The target is a Sushi domain-containing protein from Episquamata: MKIWLICFAPFLLYFQSGSGEGCGRPPPIENGDIINTPLIQYASGATVEYRCQRLYVMKGSSVVSCNNGNWMEAPVCLEPCIITTEEMDHYNIQLKWRRNQKIYAASGDTAEFSCKSGYIPQPSSPPFRALCTEGNLEYPLCVIKGR

The starting design is a 94-residue helical minibinder: MSELDLLIEAFFKYIEKHVIDSNDPEKKMIAQHLFKKIIRELAKRNEEIKELLKEYPISKVARYYYDFYKFYKEYKDKLSPEEILIKFLKELKQ

Computed backbone of the complex, before any changes:
Amino acid sequence: MKIWLICFAPFLLYFQSGSGEGCGRPPPIENGDIINTPLIQYASGATVEYRCQRLYVMKGSSVVSCNNGNWMEAPVCLEPCIITTEEMDHYNIQLKWRRNQKIYAASGDTAEFSCKSGYIPQPSSPPFRALCTEGNLEYPLCVIKGR
Amino acid sequence: MSELDLLIEAFFKYIEKHVIDSNDPEKKMIAQHLFKKIIRELAKRNEEIKELLKEYPISKVARYYYDFYKFYKEYKDKLSPEEILIKFLKELKQ
């Protein structure tokens, strides 16, 4: 006579897991993406890290977490200002420093101009040190000297 | 000359000078930014454009800068810049 009692008590507890509702895919952003390998499902408390494309400045948190089924707000990649010769020729301006100065200004940065040879500032010109704001930059204006 | 006229001229000159004969990604990026400037200026002036852009964001429209270049040339003698962009945006939604 032998008695082998095998208890199966733990069967009911094995699918109690996680402390909160998970999330689906992180929200996409314009001009940037997550650097992590994308998953179709994330646990509550999981994080992803966003990166903007070159020249774009990030606004908000680069690291975003899943909180009970909801992703925190994704960051925004702010538009740079691009300064072309076509535009500068129209306003009779050039970049103030050497010719190889950067033609890109990140949002929040400034670009500094001077008049082309033979031109002088128009009295009502916007400032020659121009602020870039989300892809927008107000150009100064130069007019031909004394003609 | 208006701000809009300058933006359109800069866009066209850039594409014709730098983009048509090039596969350079940076030149394509610059063309997209020039198109975005046109779209933003027109949206300031036109409520229908503002409404259409709620459904189809500027960054997605900008990817079609070359299609817009061709489209604008076809209609520039018939329609205003605002009307051209409205027509373009409605056709992209389809």
């Amino acid at each position: 006579m032998k008695i082998w009692l095998i208890c199966f008590a733990p069967f009911l507890l094995y699918f109690q897991s996680g402390s909160g509702e998970g999330c689906g895919r992180p929200p996409p952003i314009e001009n940037g993406d997550i650097i992590n390998t994308p998953l179709i499902q994330y646990a509550s408390g999981a994080t992803v890290e966003y990166r903007c494309q070159r020249l774009y400045v990030m606004k908000g948190s680069s690291v975003v977490s899943c909180n009970n089924g909801n992703w925190m707000e994704a960051p925004v990649c702010l538009e740079p200002c691009i300064i072309t010769t076509e535009e500068m020729d129209h306003y009779n301006i050039q970049l103030k420093w050497r010719r190889n100065q950067k033609i890109y200004a990140a949002s929040g940065d400034t670009a500094e101009f001077s008049c082309k040879s033979g031109y002088i500032p128009q009295p009502s010109s916007p400032p020659f040190r121009a602020l870039c704001t989300e892809g927008n930059l107000e150009y100064p204006l130069c007019v031909i000297k004394g003609r | 000359m208006s701000e809009l006229d300058l933006l359109i001229e800069a866009f066209f000159k850039y594409i014709e000078k730098h983009v048509i004969d090039s596969n350079d990604p940076e030149k394509k990026m610059i063309a997209q930014h020039l198109f975005k400037k046109i779209i933003r200026e027109l949206a300031k002036r036109n409520e229908e454009i503002k409404e259409l852009l709620k459904e189809y964001p500027i960054s997605k429209v900008a990817r079609y800068y070359y299609d817009f270049y061709k489209f604008y040339k076809e209609y520039k003698d018939k329609l205003s810049p605002e009307e051209i962009l409205i027509k373009f945006l409605k056709e992209l939604k389809q």

The site has two parts. A short target helix carrying Glu86, Glu87, His90 and Tyr91 faces binder helix 1. Binder helix 2 lies across target loops, where hydrophobic Ile82 sits among Tyr56, Glu79 and Tyr104.

All structures here are models, and every effect on binding is a prediction drawn from them. Each trial edits the reference, the best binder design so far.

## Trial 1: A10K/H33R/K37R

With A10K/H33R/K37R, predicted binding is far worse than that of the reference. In helix 2, binder His33 had hydrogen-bonded to target Tyr56 and Glu79, while binder Lys37 engaged the target's Ile82 backbone and Glu87. Longer side chains may not fit despite their suitable charge, but the variant has no reliable pose to check.

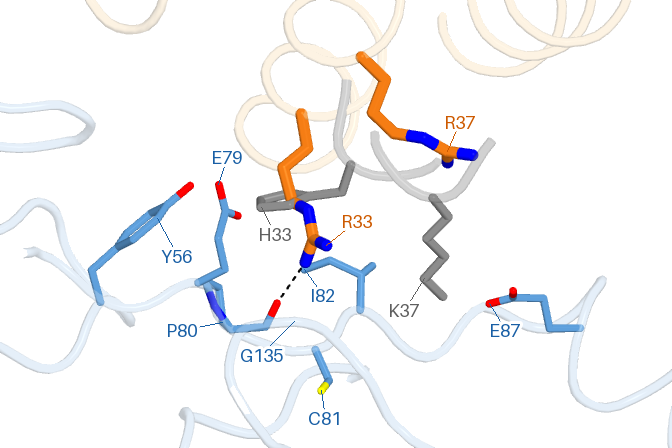
H33R and K37R near target Tyr56, Glu79, Ile82 and Glu87, with old side chains gray, new ones orange and target residues blue. Here and below, any dashes link polar atoms that lie close in one sampled model; the text goes by what most predictions agree on, which may be fewer bonds.

## Trial 2: Y75N

Y75N is expected to be about as effective a binder as the reference. Neither side chain at this helix 4 position keeps contact with the target, which probably explains the indifference. The edit is not kept.

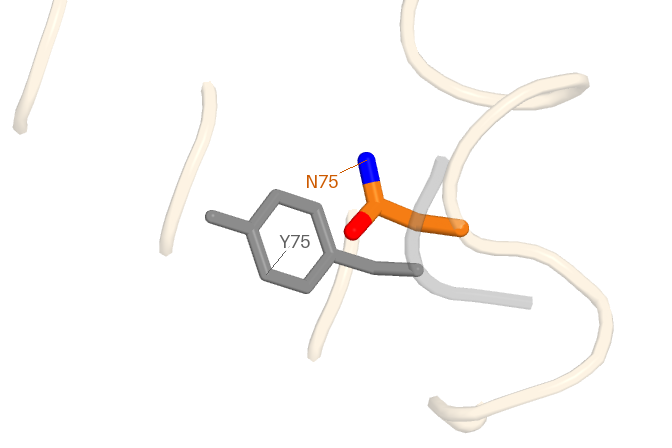
Y75N, with no target residue close enough to draw.

## Trial 3: Y14E

The affinity computed for Y14E trails that of the reference. Binder Tyr14, in helix 1, only grazes target Glu86. A carboxylate here could repel that glutamate, although the variant's placement is too uncertain to tell.

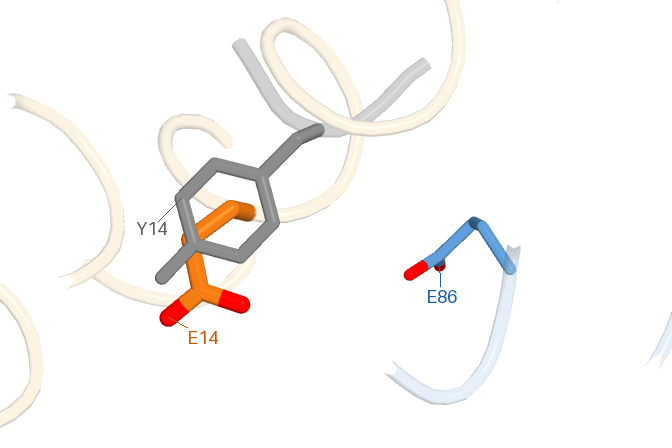
Y14E beside target Glu86.

## Trial 4: Y14K/E26L/I30W

Carrying Y14K/E26L/I30W, the binder is predicted to bind much less readily. No dependable pose emerges. Leucine cannot make binder Glu26's hydrogen bond to target Tyr104, and tryptophan may be too bulky where binder Ile30 rested on target Ile82. The binder's Tyr14 ring is also gone, so blame cannot be assigned.

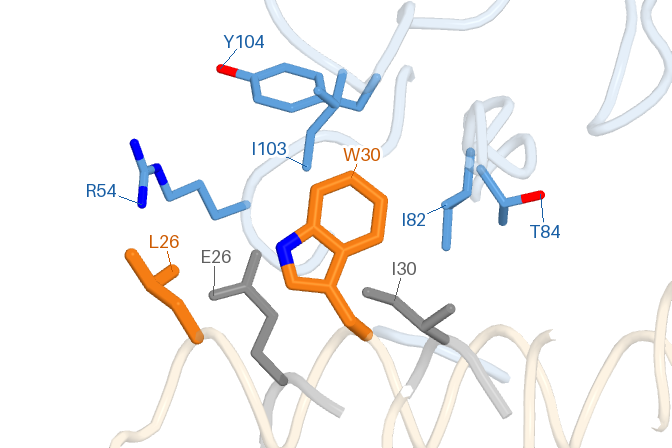
I30W and E26L near target Ile82, Ile103 and Tyr104.

## Trial 5: E26Q

The E26Q variant shows essentially unchanged binding in the model. Glutamine keeps the hydrogen bond from helix 2 to target Tyr104, suggesting that the charge is dispensable. The reference retains glutamate.

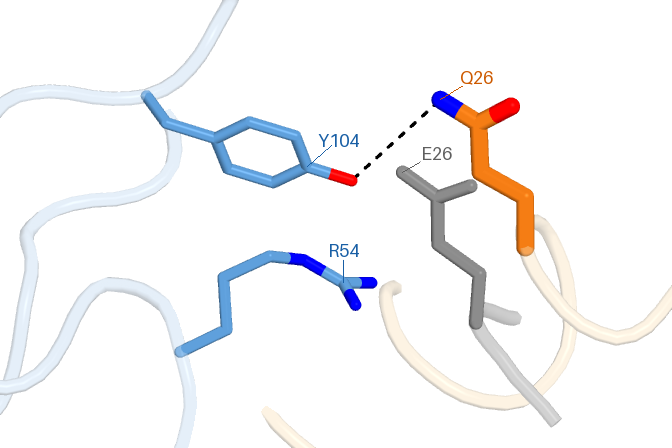
E26Q near target Arg54 and Tyr104.

## Trial 6: M29F/E82D

After M29F/E82D, predicted binding is better than that of the reference. Binder Met29 leaned on target Leu55; phenylalanine instead meets target Ile82 and Tyr104, a natural setting for an aromatic ring. Binder position 82, in helix 5, stays clear of the target, making the ring the likelier cause, though it is not tested alone. Both edits carry forward.

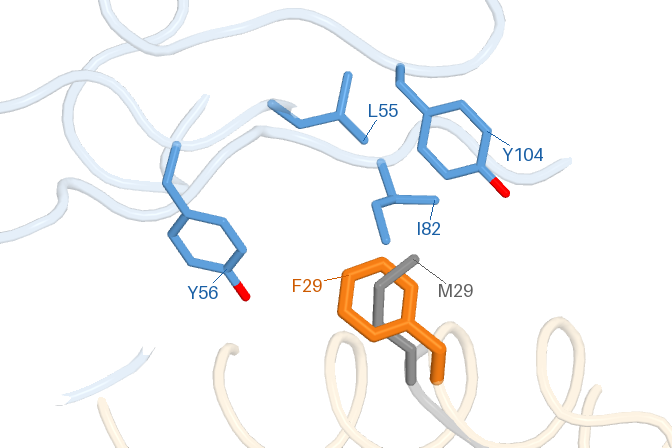
M29F among target Leu55, Tyr56, Ile82 and Tyr104.

## Trial 7: K13D

K13D is expected to be a weaker binder than the reference. Binder Lys13, in helix 1, only brushes target Glu86 and His90. Aspartate gains a hydrogen bond to that histidine but lies against the glutamate, and binder Glu3 now approaches target Glu138. These like charges may outweigh the new bond.

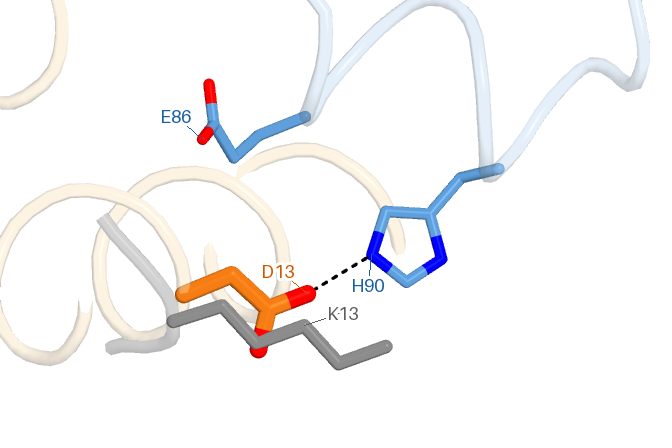
K13D beside target Glu86 and His90.

## Trial 8: A10S/F29I/V61N

The affinity computed for A10S/F29I/V61N falls far below that of the reference. The binder shifts: its Ile29 meets target Arg54 and Leu55 instead of Ile82 and Tyr104. Its Ser10 trades alanine's packing against target Glu86 and Glu87 for a hydrogen bond to Thr84, and its Tyr14 and His18 lose target Glu86. Binder position 61 makes no lasting contact. Disruption of both interface helices plausibly explains the drop.

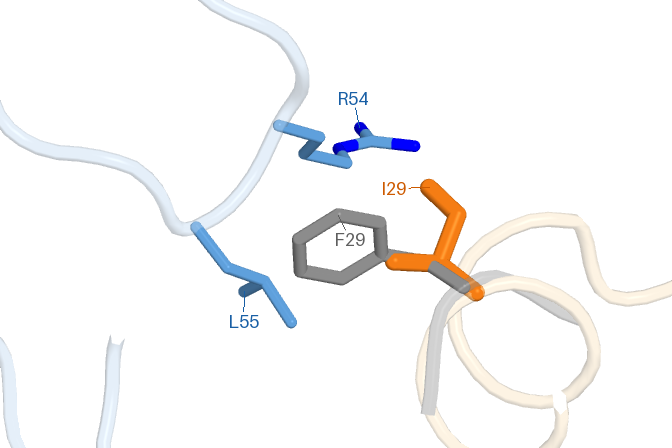
F29I near target Arg54 and Leu55, with the old binder laid onto the new pose.

## Trial 9: K17M/K36E/S59G

Given K17M/K36E/S59G, the binder is predicted to engage the target much less readily. Binder Lys36 formed a salt bridge with target Glu79, so reversing its charge is the obvious suspect. However, binder Ser59's hydrogen bond to target Glu30 also goes, as does a positive charge near target Glu86, and no trustworthy pose separates these effects.

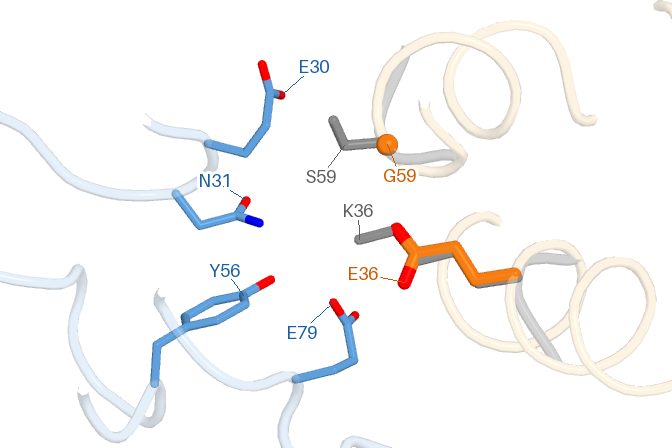
K36E and S59G near target Glu79 and Glu30, with the variant laid onto the earlier design's pose.

## Trial 10: H18N

The H18N variant shows poorer predicted binding. Binder His18, in helix 1, hydrogen-bonds to target Glu86, whereas asparagine makes no stable contact, perhaps for lack of reach. Binder Ala10 and Leu34 also lose target Glu87.

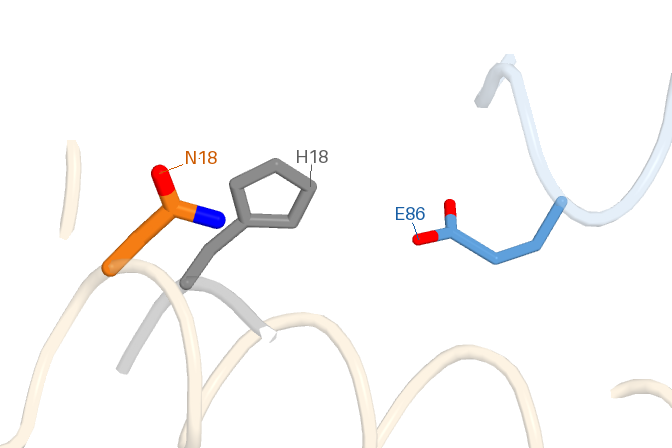
H18N beside target Glu86.

## Trial 11: L6M/L7M/Y64H

With L6M/L7M/Y64H, modeled binding is on par with that of the reference. Binder Met6 covers target His90 and Tyr91 as leucine did, so either hydrophobic side chain seems to serve. Binder position 7 gives up only a glancing contact with target Glu87, and binder position 64 lies outside the interface. None is kept.

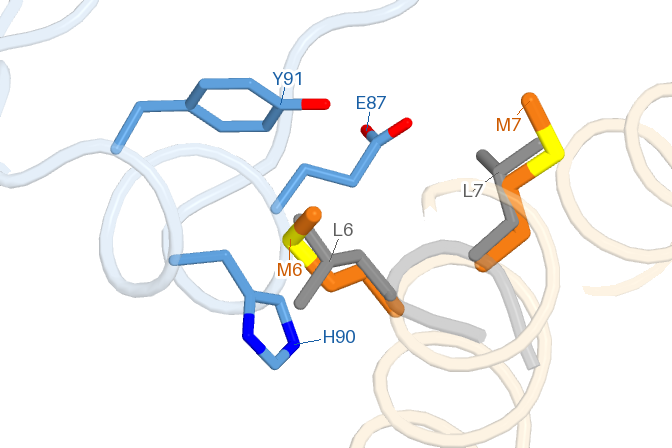
L6M and L7M near target Glu87, His90 and Tyr91.

## Trial 12: E3K

E3K is predicted to be a stronger binder than the reference. Contacts do not explain this: binder Glu3 just skims target Tyr91, and lysine holds no steady partner. Placing positive charge near an acidic surface probably helps at longer range. This becomes the reference.

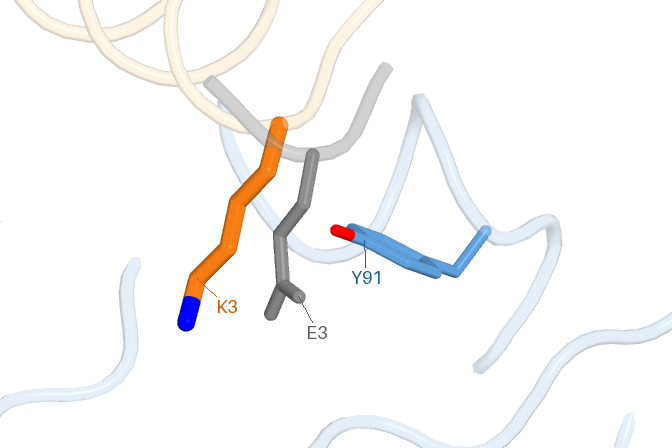
E3K near target Tyr91.

## Trial 13: L7M/A31G

The affinity computed for L7M/A31G lags far behind that of the reference. Neither new residue holds a target contact, yet binder Lys37 loses its hydrogen bond to the target's Ile82 backbone. Since L7M was tolerated in trial 11, I suspect that glycine destabilizes helix 2.

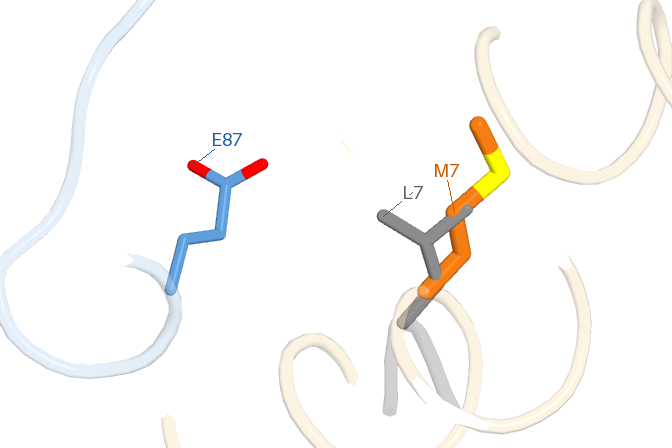
L7M near target Glu87.

## Trial 14: K13D/Y64K

With K13D/Y64K, the binder is expected to bind less readily. Binder Asp13 again hydrogen-bonds to target His90 while lying against Glu86, and binder Lys64 stays off the interface. Binder Arg40 swaps a bond to the target's Gly135 backbone for a salt bridge with Glu79. Binder Glu3 is already gone, so its repulsion cannot explain this loss.

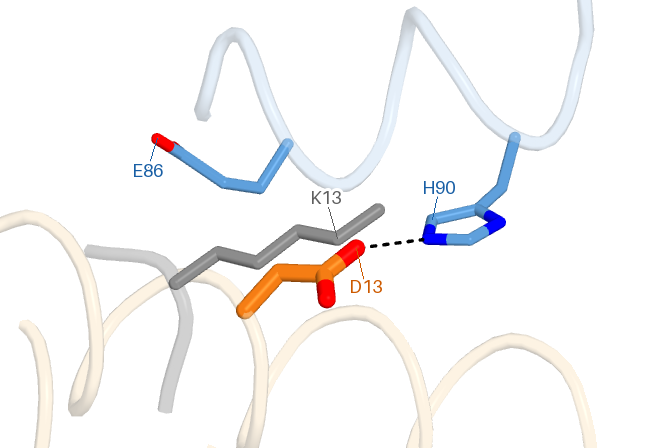
K13D beside target Glu86 and His90.

## Trial 15: L7M/K13D/L34M

The L7M/K13D/L34M variant shows better predicted binding. Binder Asp13 keeps its bond to target His90, and binder Met7 grazes target Tyr91. Binder Met34 touches target Glu87, where leucine also reached Thr84, which binder Tyr14 now covers. Binder Lys3 gains a salt bridge to target Glu138.

K13D featured in two earlier losses, so its effect seems to depend on context. The methionines may let helix 1 settle differently, but no single edit can take the credit. All three carry forward.

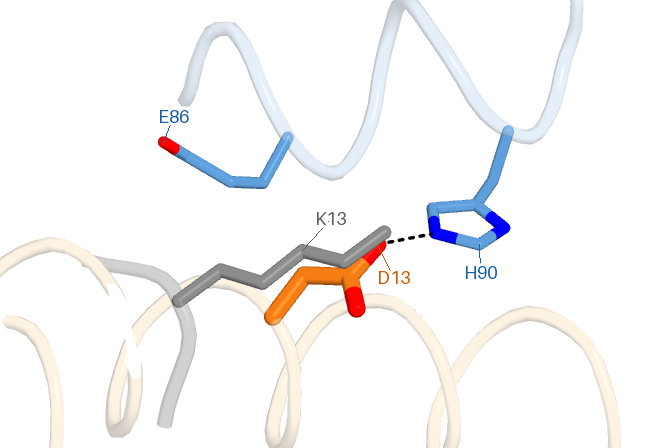
K13D near target Glu86 and His90.

## Trial 16: H33N/R40K

After H33N/R40K, predicted binding is worse than that of the reference. Binder His33 hydrogen-bonded to target Glu79 and the Ile82 backbone while nestling against Cys81 and Gly135; asparagine retains only packing with Ile82. Binder Lys40 preserves arginine's salt bridge to target Glu79, so the missing histidine is the likelier cause.

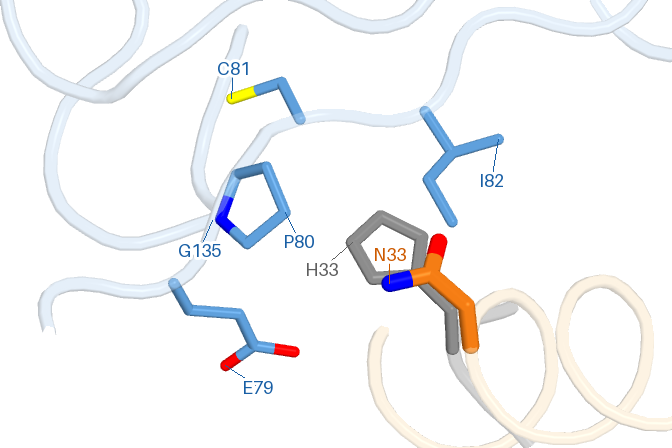
H33N among target Glu79, Pro80, Cys81, Ile82 and Gly135.

## What the target wants

The best design comes from trial 15 and carries E3K/L7M/K13D/M29F/L34M/E82D. It has a confidently modeled interface and is predicted to bind far better than the start.

Its sequence is: MSKLDLMIEAFFDYIEKHVIDSNDPEKKFIAQHMFKKIIRELAKRNEEIKELLKEYPISKVARYYYDFYKFYKEYKDKLSPDEILIKFLKELKQ

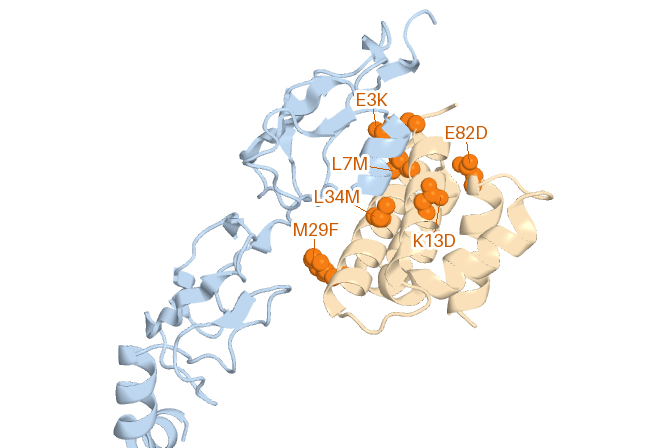
The final complex, with the target pale blue, the binder pale orange and side chains that differ from the start as orange spheres.

On binder helix 2, the predictions favor hydrophobic Phe29 and Ile30 over target Ile82, with His33 supplying both packing and hydrogen bonds. Binder position 26 can reach target Tyr104 with glutamate or glutamine. Basic side chains suit the acidic rim: binder Lys36 and Arg40 pair with target Glu79, and binder Lys37 with target Glu87.

On helix 1, they favor lysine at position 3 toward target Glu138, leucine or methionine at 6 over target His90 and Tyr91, a small alanine at 10, and Tyr14 and His18 against target Glu86. Binder Asp13 is favored only alongside the two methionines.

They argue against acids at binder positions 14 and 36, replacing His33, tryptophan at 30 and glycine within helix 2, although most of these warnings rest on combined edits.